# Substitutions in a minibinder against UPF0311 protein WYH_01191

This site on UPF0311 protein WYH_01191 posed a problem of mixed chemistry. Acidic and basic side chains lay close to loops carrying proline, valine and alanine, so a binder had to cover nonpolar surface while accommodating charges of both signs.

Target sequence: MTDSTQPAFKTCDHPFAPQMEFAFTVDIDLTRPVWVEPSSMGSTRAGIWAAQGTFEGPRIKGRVLPMSGGDFPLLRPNGVIDFDARYFLEADDGTVIYLQSRGYRWAEGDAMERMARNEPVAHDEYYMRVSPKFDVPEGPHDWLGKHIFIGVAEKLPQANRIHYFKVL

Starting 82-residue minibinder: GSGVRFEVDGQPAAADIDSNGNARLQLRPVPENDSDKAIAEKYAAQFEKEMGKKYEMLKFKVKPFEQDGETKKHMEVYLKPA

This is the structural model for those sequences.
Amino acid sequence: MTDSTQPAFKTCDHPFAPQMEFAFTVDIDLTRPVWVEPSSMGSTRAGIWAAQGTFEGPRIKGRVLPMSGGDFPLLRPNGVIDFDARYFLEADDGTVIYLQSRGYRWAEGDAMERMARNEPVAHDEYYMRVSPKFDVPEGPHDWLGKHIFIGVAEKLPQANRIHYFKVL
Amino acid sequence: GSGVRFEVDGQPAAADIDSNGNARLQLRPVPENDSDKAIAEKYAAQFEKEMGKKYEMLKFKVKPFEQDGETKKHMEVYLKPA
């Protein structure tokens, strides 16, 4: 029963091993992609907007501002999705927060093709991690603008769910 | 945690199982051919068949989402070993 009730921070005995604290989860509904094929970069670029969403954690909750931005990744020739996201959140107290996020999605086997068909995939079939950077006013939410975060993402059919962890 | 691939009515499905054996099923979009409860029970039953063991449904959640200008439903079904 010990490790199923919430996500656990992995232990490492390196003297400078970072520790992490859960911050919040965002659920984002996505538009269908549009494509630049080929990109002038020699790959394919997608445009995928954040149609709407919500987020919630112990210290903050609110919504993804509808159609406020999206993810404009490169689909690299080696099959890695190279994320390039920008969009806005609004906390319940009315605070507007801008974020930029980079990261990667890739998989062994056929999971990437199944995701491209909007078929369900299990979390252990792929790697999807992001690094957000938040722009937030001084006040109750400004800890978002002074810490490094890592996102552990779940890919859902035409959606992302991202669990953000603050690096302590 | 581990993933399970299965099918319901010929459609692909997947579940995530945590270290205690609790499972979460994702349906997006939810089929429109029955009540939400009936669909949750059908998916849980097919998952039990795939796993070869019984589960207790803890809850299911349904939320709307937008897809191509249409409102559809997203369901999550939460199961624990019986």

All structures here were computed, so read every binding effect as a prediction rather than a measurement. Substitutions were always in the binder, and each trial was compared with the parent, the best design up to that point.

## Trial 1: Gly3→Tyr, Ala14→Asp

Gly3, in strand 1, made a backbone hydrogen bond to target Asp124, while Ala14, in strand 2, rested against target Pro120 and Val121. The prediction was that this pair weakened binding. The binder docked differently, with Tyr3 against target Val121 and Ala122 and Asp14 touching only Pro120. Losing the hydrogen bond or placing a charge on nonpolar surface could have been responsible.

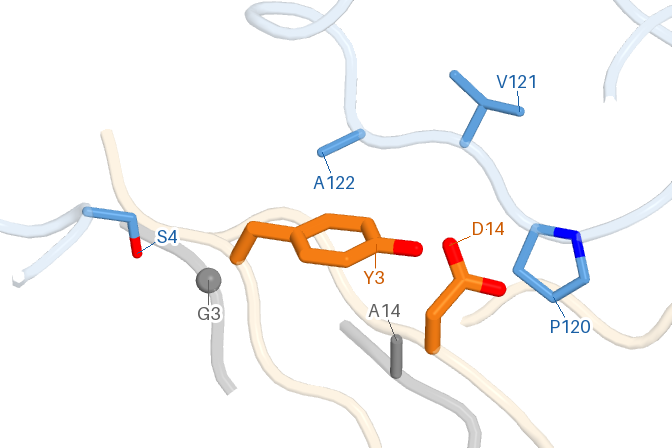
Gly3→Tyr and Ala14→Asp near target Pro120, Val121 and Ala122, with the old binder overlaid on the new pose (old side chains gray, new orange, target residues blue). Throughout, dashed lines are the polar contacts of just the one model drawn; the description keeps to bonds found in a majority of the models.

## Trial 2: Gly3→Lys, Asn20→Thr, Glu66→Asn

Gly3 bonded to target Asp124, whereas loop residue Asn20 only grazed target Met1 and Thr2, and Glu66, in strand 4, brushed target Gln52. When these substitutions entered the parent, predicted binding declined sharply. No reliable binding arrangement emerged, leaving the cause unresolved.

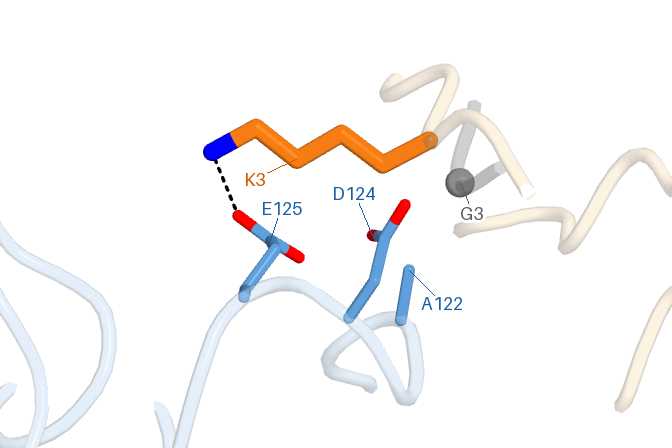
Gly3→Lys beside target Ala122, Asp124 and Glu125.

## Trial 3: Ala14→Ile, Arg24→Ser

Ala14 lay on target Pro120 and Val121, and Arg24, in strand 3, formed a salt bridge with target Glu154 near Arg161. The variant showed reduced binding in the model. Ile14 additionally reached target Ala122, but Ser24 made no lasting contact. Binder Arg5 gained a salt bridge to target Glu125, while contacts with target Glu119 and Gln158 were lost. Losing the Glu154 bridge plausibly outweighed the extra packing.

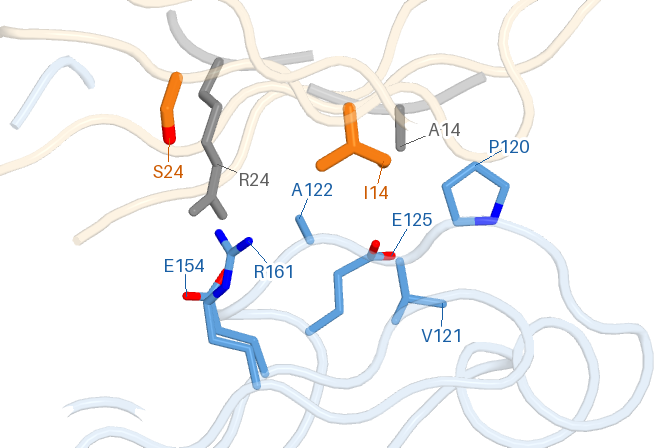
Ala14→Ile and Arg24→Ser with target Pro120, Val121, Ala122, Glu154 and Arg161.

## Trial 4: Ala13→Trp, Asp16→Leu, Arg24→Asn

In strand 2, Ala13 skimmed target Pro120, while Asp16 lay against target Ala122 and His123 and hydrogen-bonded to the latter's backbone. Arg24 paired with target Glu154. These substitutions were predicted to weaken binding greatly, and the binder could not be placed reliably. Leucine's side chain cannot hydrogen-bond and asparagine is uncharged, so both polar links may have suffered.

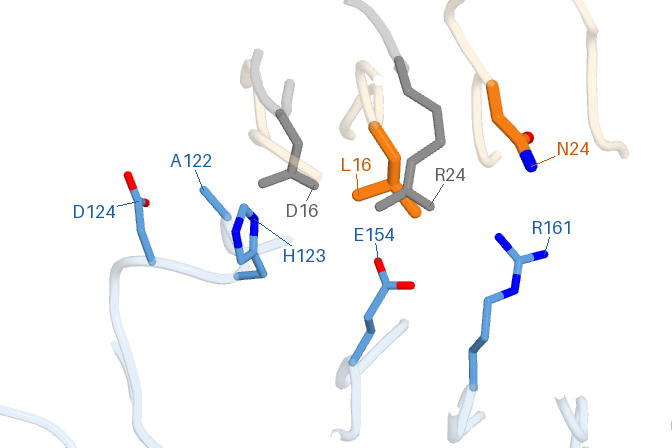
Asp16→Leu and Arg24→Asn near target Ala122, His123, Glu154 and Arg161.

## Trial 5: Ala15→Leu, Arg24→Met, Glu76→Arg

Ala15, in strand 2, hardly reached target Ala122. Arg24 and Glu76, the latter in strand 5, paired with target Glu154 and Arg161, respectively. With the substitutions in place, computed binding fell steeply. The pose was uncertain, but neutralizing one charge and reversing the other probably spoiled the electrostatic match.

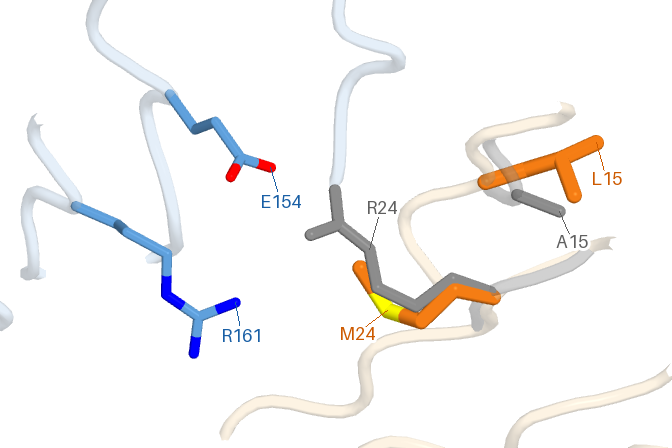
Ala15→Leu and Arg24→Met with target Glu154 and Arg161, the variant overlaid on the parent's pose.

## Trial 6: Ala15→Leu, Asp16→Pro

Ala15 made glancing contact with target Ala122, and Asp16 bonded to the backbone of target His123. This variant showed greatly reduced predicted binding and no dependable pose. Proline lacks an amide hydrogen and restricts the backbone, so it may have distorted strand 2 besides removing the carboxylate.

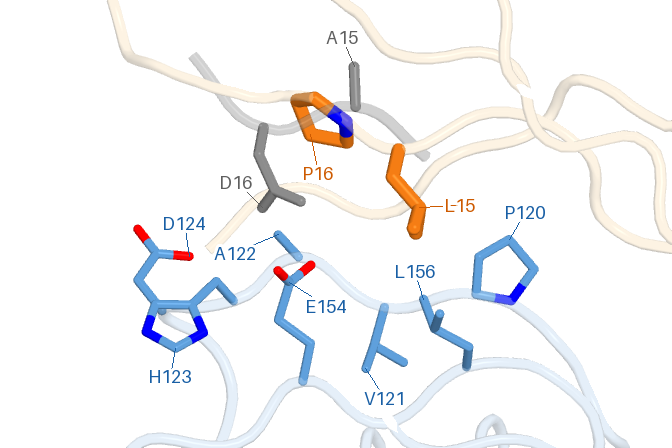
Ala15→Leu and Asp16→Pro beside target Pro120 through Asp124.

## Trial 7: Asp16→Glu, Asp68→Glu

Asp16 contacted target Ala122 and His123, and loop residue Asp68 formed a salt bridge with target Arg32. Lengthening both acids was predicted to weaken binding severely. Glu16 kept the His123 hydrogen bond but left Ala122, Glu68 kept its bridge, and binder Arg5 gained one to target Glu125. These modest changes did not explain so large a drop.

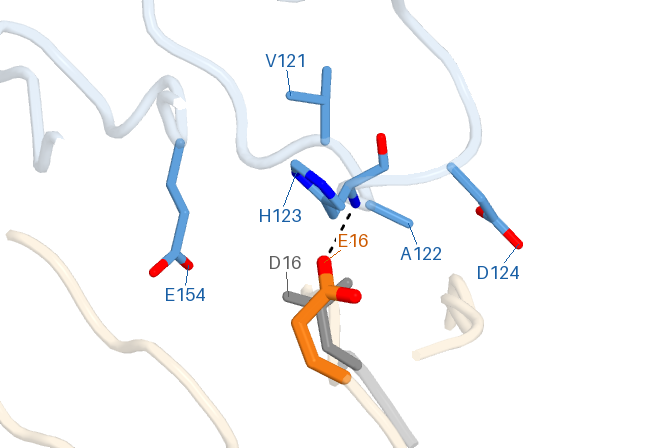
Asp16→Glu near target Ala122, His123 and Asp124.

## Trial 8: Gly3→Tyr, Glu76→Trp

Gly3 bonded to target Asp124, and Glu76 paired with target Arg161. When both became aromatic, modelled binding declined dramatically. No trustworthy complex resulted, although crowding at position 3 and loss of the salt bridge were both plausible causes.

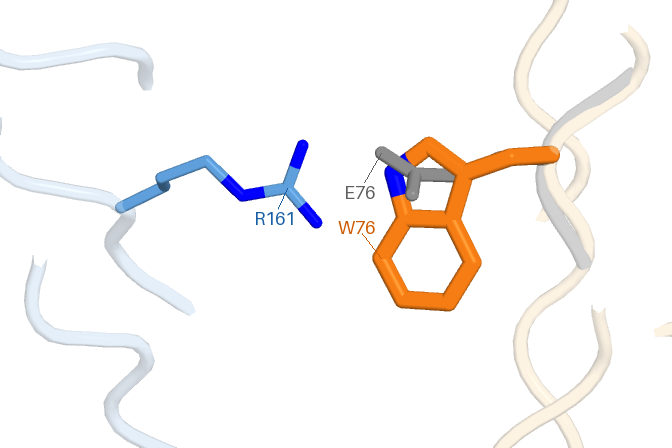
Glu76→Trp beside target Arg161, the variant overlaid on the parent's pose.

## Trial 9: Gly3→Ser, Leu27→Tyr, Lys72→Trp

Gly3 had its backbone bond to target Asp124, while Leu27 in strand 3 and Lys72 in strand 5 had no persistent target contact. The variant showed improved predicted binding and became the parent.

Ser3 kept the backbone bond and added a hydrogen bond to Asp124, Tyr27 grazed target Pro120, and Trp72 stayed clear. In the shifted pose, binder Gln26 and Arg28 left target Leu156 and Asp29 to bond with the backbones of target Val121 and Arg117. A small hydroxyl suits a neighboring carboxylate, so serine may have helped, but its effect was not isolated.

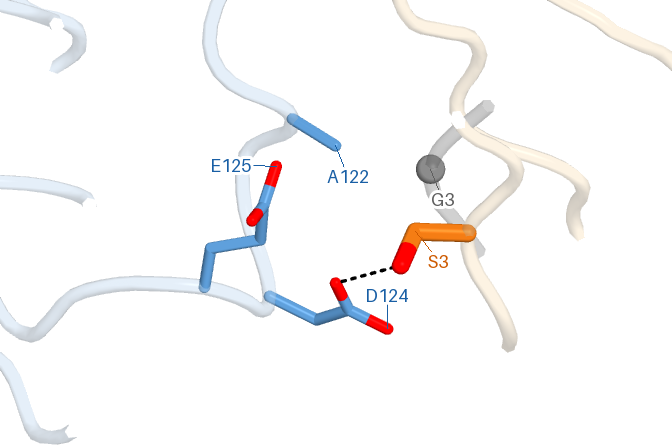
Gly3→Ser beside target Ala122, Asp124 and Glu125.

## Trial 10: Arg24→Pro, Lys63→Leu, Glu66→Ile

In the new parent, Arg24 paired with target Glu154, Lys63 in strand 4 paired with target Asp29, and Glu66 made a backbone hydrogen bond to target Gln158. The predicted effect was far weaker binding, without a credible pose. Removing the salt bridges and putting proline in a strand could each have contributed.

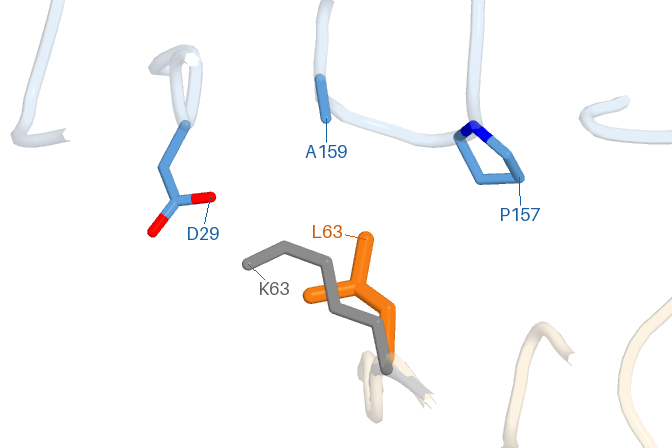
Lys63→Leu near target Asp29, Pro157 and Ala159, the variant overlaid on the parent's pose.

## Trial 11: Ala14→Trp, Glu66→Tyr

Ala14 now nestled against target Pro120, Val121 and Ala122, and Glu66 bonded to target Gln158. When these substitutions were introduced, computed binding dropped sharply. Trp14 lost Val121, and Tyr66 only brushed Gln158. The binder shifted, gaining contact with target Ala159 but losing a hydrogen bond to Asp124 and the salt bridge to Asp110. Tryptophan may have been too bulky for this close approach.

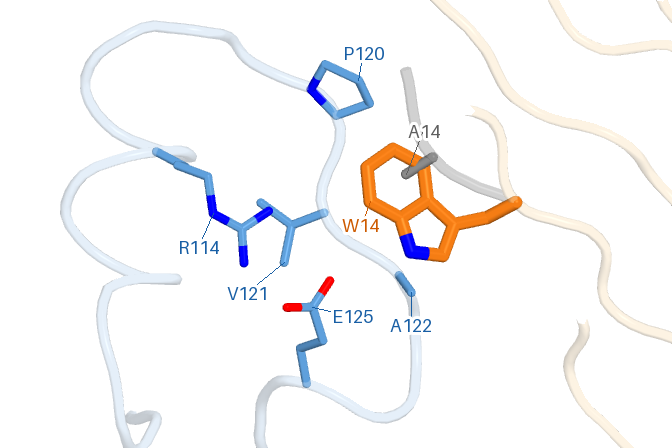
Ala14→Trp near target Pro120, Val121 and Ala122.

## Trial 12: Arg28→Tyr, Phe65→Tyr

Loop residue Arg28 bonded to the backbone of target Arg117, and Phe65, in strand 4, covered target Asn118, Pro157 and Gln158. The variant showed essentially unchanged predicted binding and was not kept. Tyr28 touched target Asn118 through Pro120 and Pro157 and bonded to the Glu119 backbone. However, Tyr65 retained only Pro157, and binder Glu66 lost its Gln158 bond, so gains and losses perhaps cancelled.

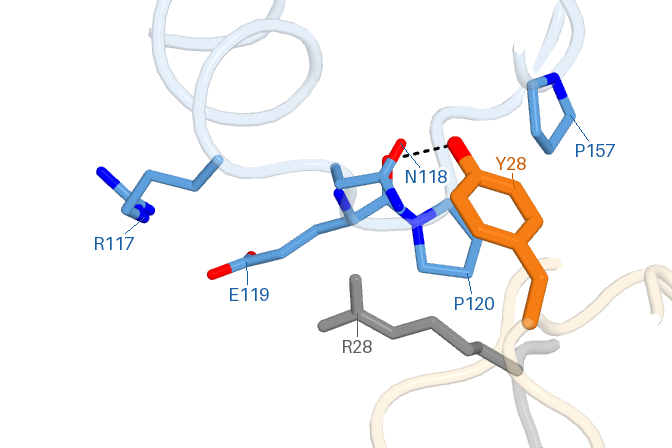
Arg28→Tyr with target Arg117 through Pro120 and Pro157.

## Trial 13: Lys63→Gly, Glu66→Gly

Lys63 and Glu66 tied strand 4 to target Asp29 and Gln158. The glycines were predicted to weaken binding greatly. Both links disappeared, and in the shifted pose binder Trp72 displaced Phe65 at target Asn118 and Pro157. A new salt bridge from binder Glu70 to target Arg32 apparently could not compensate, and glycine may also have loosened the strand.

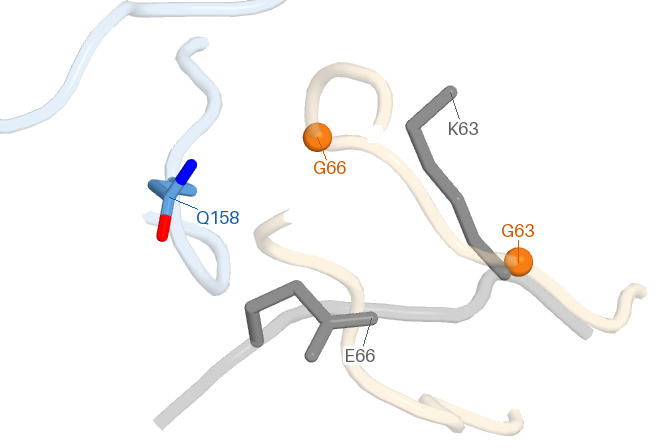
Lys63→Gly and Glu66→Gly with target Gln158, the old binder overlaid on the new pose.

## Trial 14: Arg5→Asp, Gln26→Met

Arg5, in strand 1, paired with target Asp110 and lay against Arg114. Gln26, in strand 3, bonded to the backbone of target Val121. When both were replaced, predicted binding declined. Asp5 sat near the like-charged target Glu125, and Met26 leaned on target Ala122. Repulsion and the lost polar links probably cost more than that packing returned.

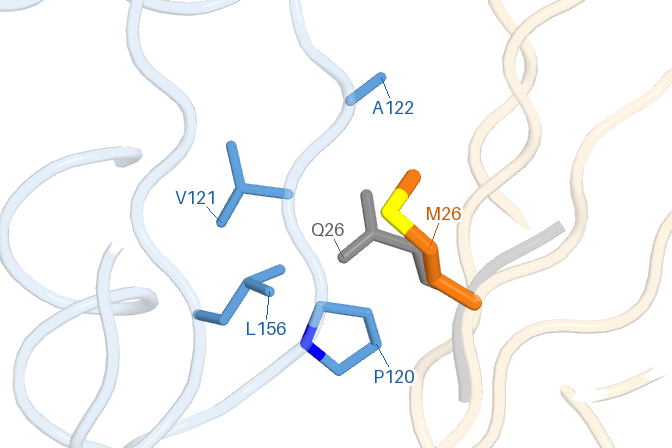
Gln26→Met near target Pro120, Val121, Ala122 and Leu156.

## Trial 15: Ser3→Val, Phe65→Asn

Ser3 bonded to target Asp124, and Phe65 lay across target Asn118, Pro157 and Gln158. The variant showed much poorer modelled binding, and its placement was unreliable. Removing the hydroxyl, the aromatic surface or both could have accounted for this.

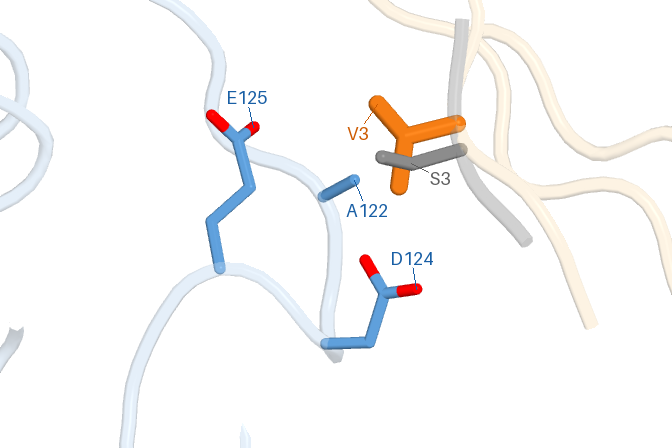
Ser3→Val beside target Ala122, Asp124 and Glu125.

## Trial 16: Arg24→Lys, Phe65→His, Glu76→Tyr

Arg24 and Glu76 paired with target Glu154 and Arg161, while Phe65 covered the patch around target Pro157. The prediction was a severe loss of binding, with no well-defined complex. Lysine preserved the positive charge, but its different geometry, a more polar ring at 65 or the missing acid at 76 might have mattered.

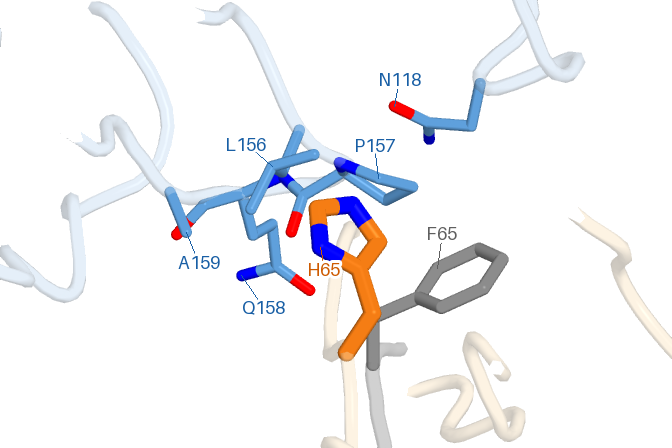
Phe65→His near target Asn118, Pro157 and Gln158, the variant overlaid on the parent's pose.

## Trial 17: Arg28→Asn, Met75→Tyr

Arg28 bonded to the backbone of target Arg117, and Met75, in strand 5, had no lasting target contact. When these substitutions entered the parent, predicted binding improved, and both were carried forward. Asn28 bonded to the backbone of target Asn118 and rested on Pro120, suggesting that a short, neutral amide fitted this loop well. Tyr75 stayed off the target but could have helped through the binder's fold.

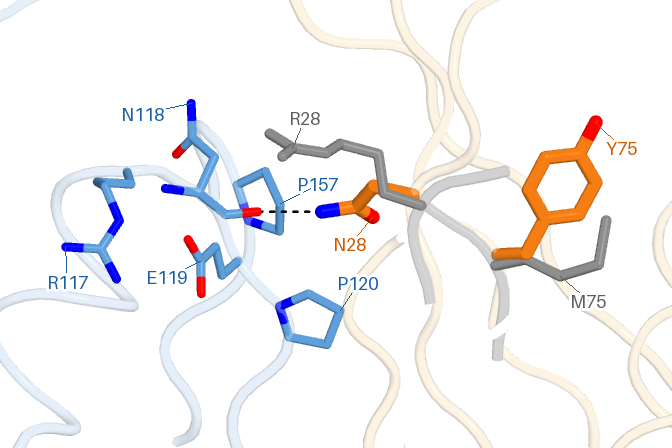
Arg28→Asn and Met75→Tyr with target Arg117 through Pro120 and Pro157.

## Trial 18: Ser2→Lys, Val30→Leu, Ile39→Val

Ser2, in strand 1, skimmed target Asp124, while loop residue Val30 and helix 1 residue Ile39 made no sustained target contact. The variant showed about the same predicted binding, so the parent stayed. Lys2 also only skimmed Asp124. Binder Gln67 gained packing against target Asn118, Ala14 lost target Ala122, and Asp16 neared the like-charged target Asp124. The substituted positions were probably too peripheral to matter much.

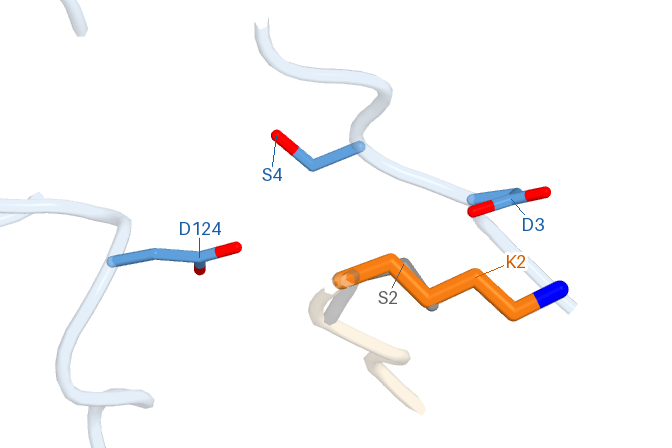
Ser2→Lys near target Asp3, Ser4 and Asp124.

## The final design and what the predictions favored

The best design came from trial 17 and carried Gly3→Ser, Leu27→Tyr, Arg28→Asn, Lys72→Trp and Met75→Tyr. Its interface was modelled with confidence, and its predicted binding was far better than the starting design's.

Final sequence: GSSVRFEVDGQPAAADIDSNGNARLQYNPVPENDSDKAIAEKYAAQFEKEMGKKYEMLKFKVKPFEQDGETWKHYEVYLKPA

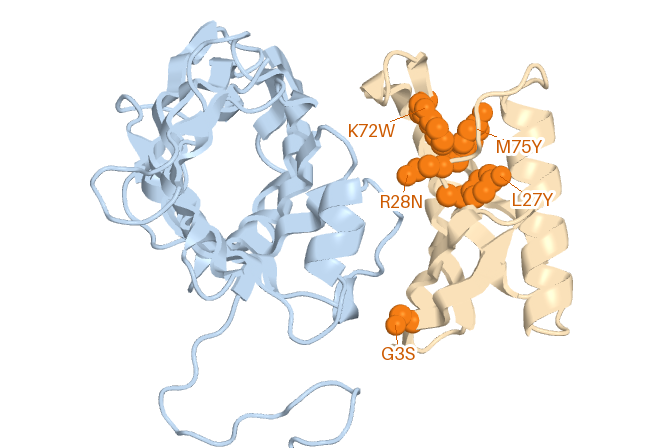
The final complex, with the target pale blue, the binder pale orange and side chains that differ from the start as orange spheres.

Because substitutions always came in groups, individual preferences remained inferences. Along target Asn118 through Asp124, the predictions favored compact binder side chains: Ser3 bonding to Asp124, Ala14 against Pro120 through Ala122, and Asp16 and Asn28 bonding to the backbone, as did the longer Gln26. They also favored a nonpolar ring, binder Phe65, over target Asn118, Pro157 and Gln158, with binder Glu66 supplying a backbone bond alongside.

Around these contacts, the predictions favored matched charges: binder Arg5, Arg24, Lys63 and Glu76 opposite target Asp110, Glu154, Asp29 and Arg161, respectively. They disfavored variants that replaced those charged residues, put anything larger than serine at 3 or alanine at 14, altered Asp16 even to glutamate, or introduced proline or glycine into the contacting strands.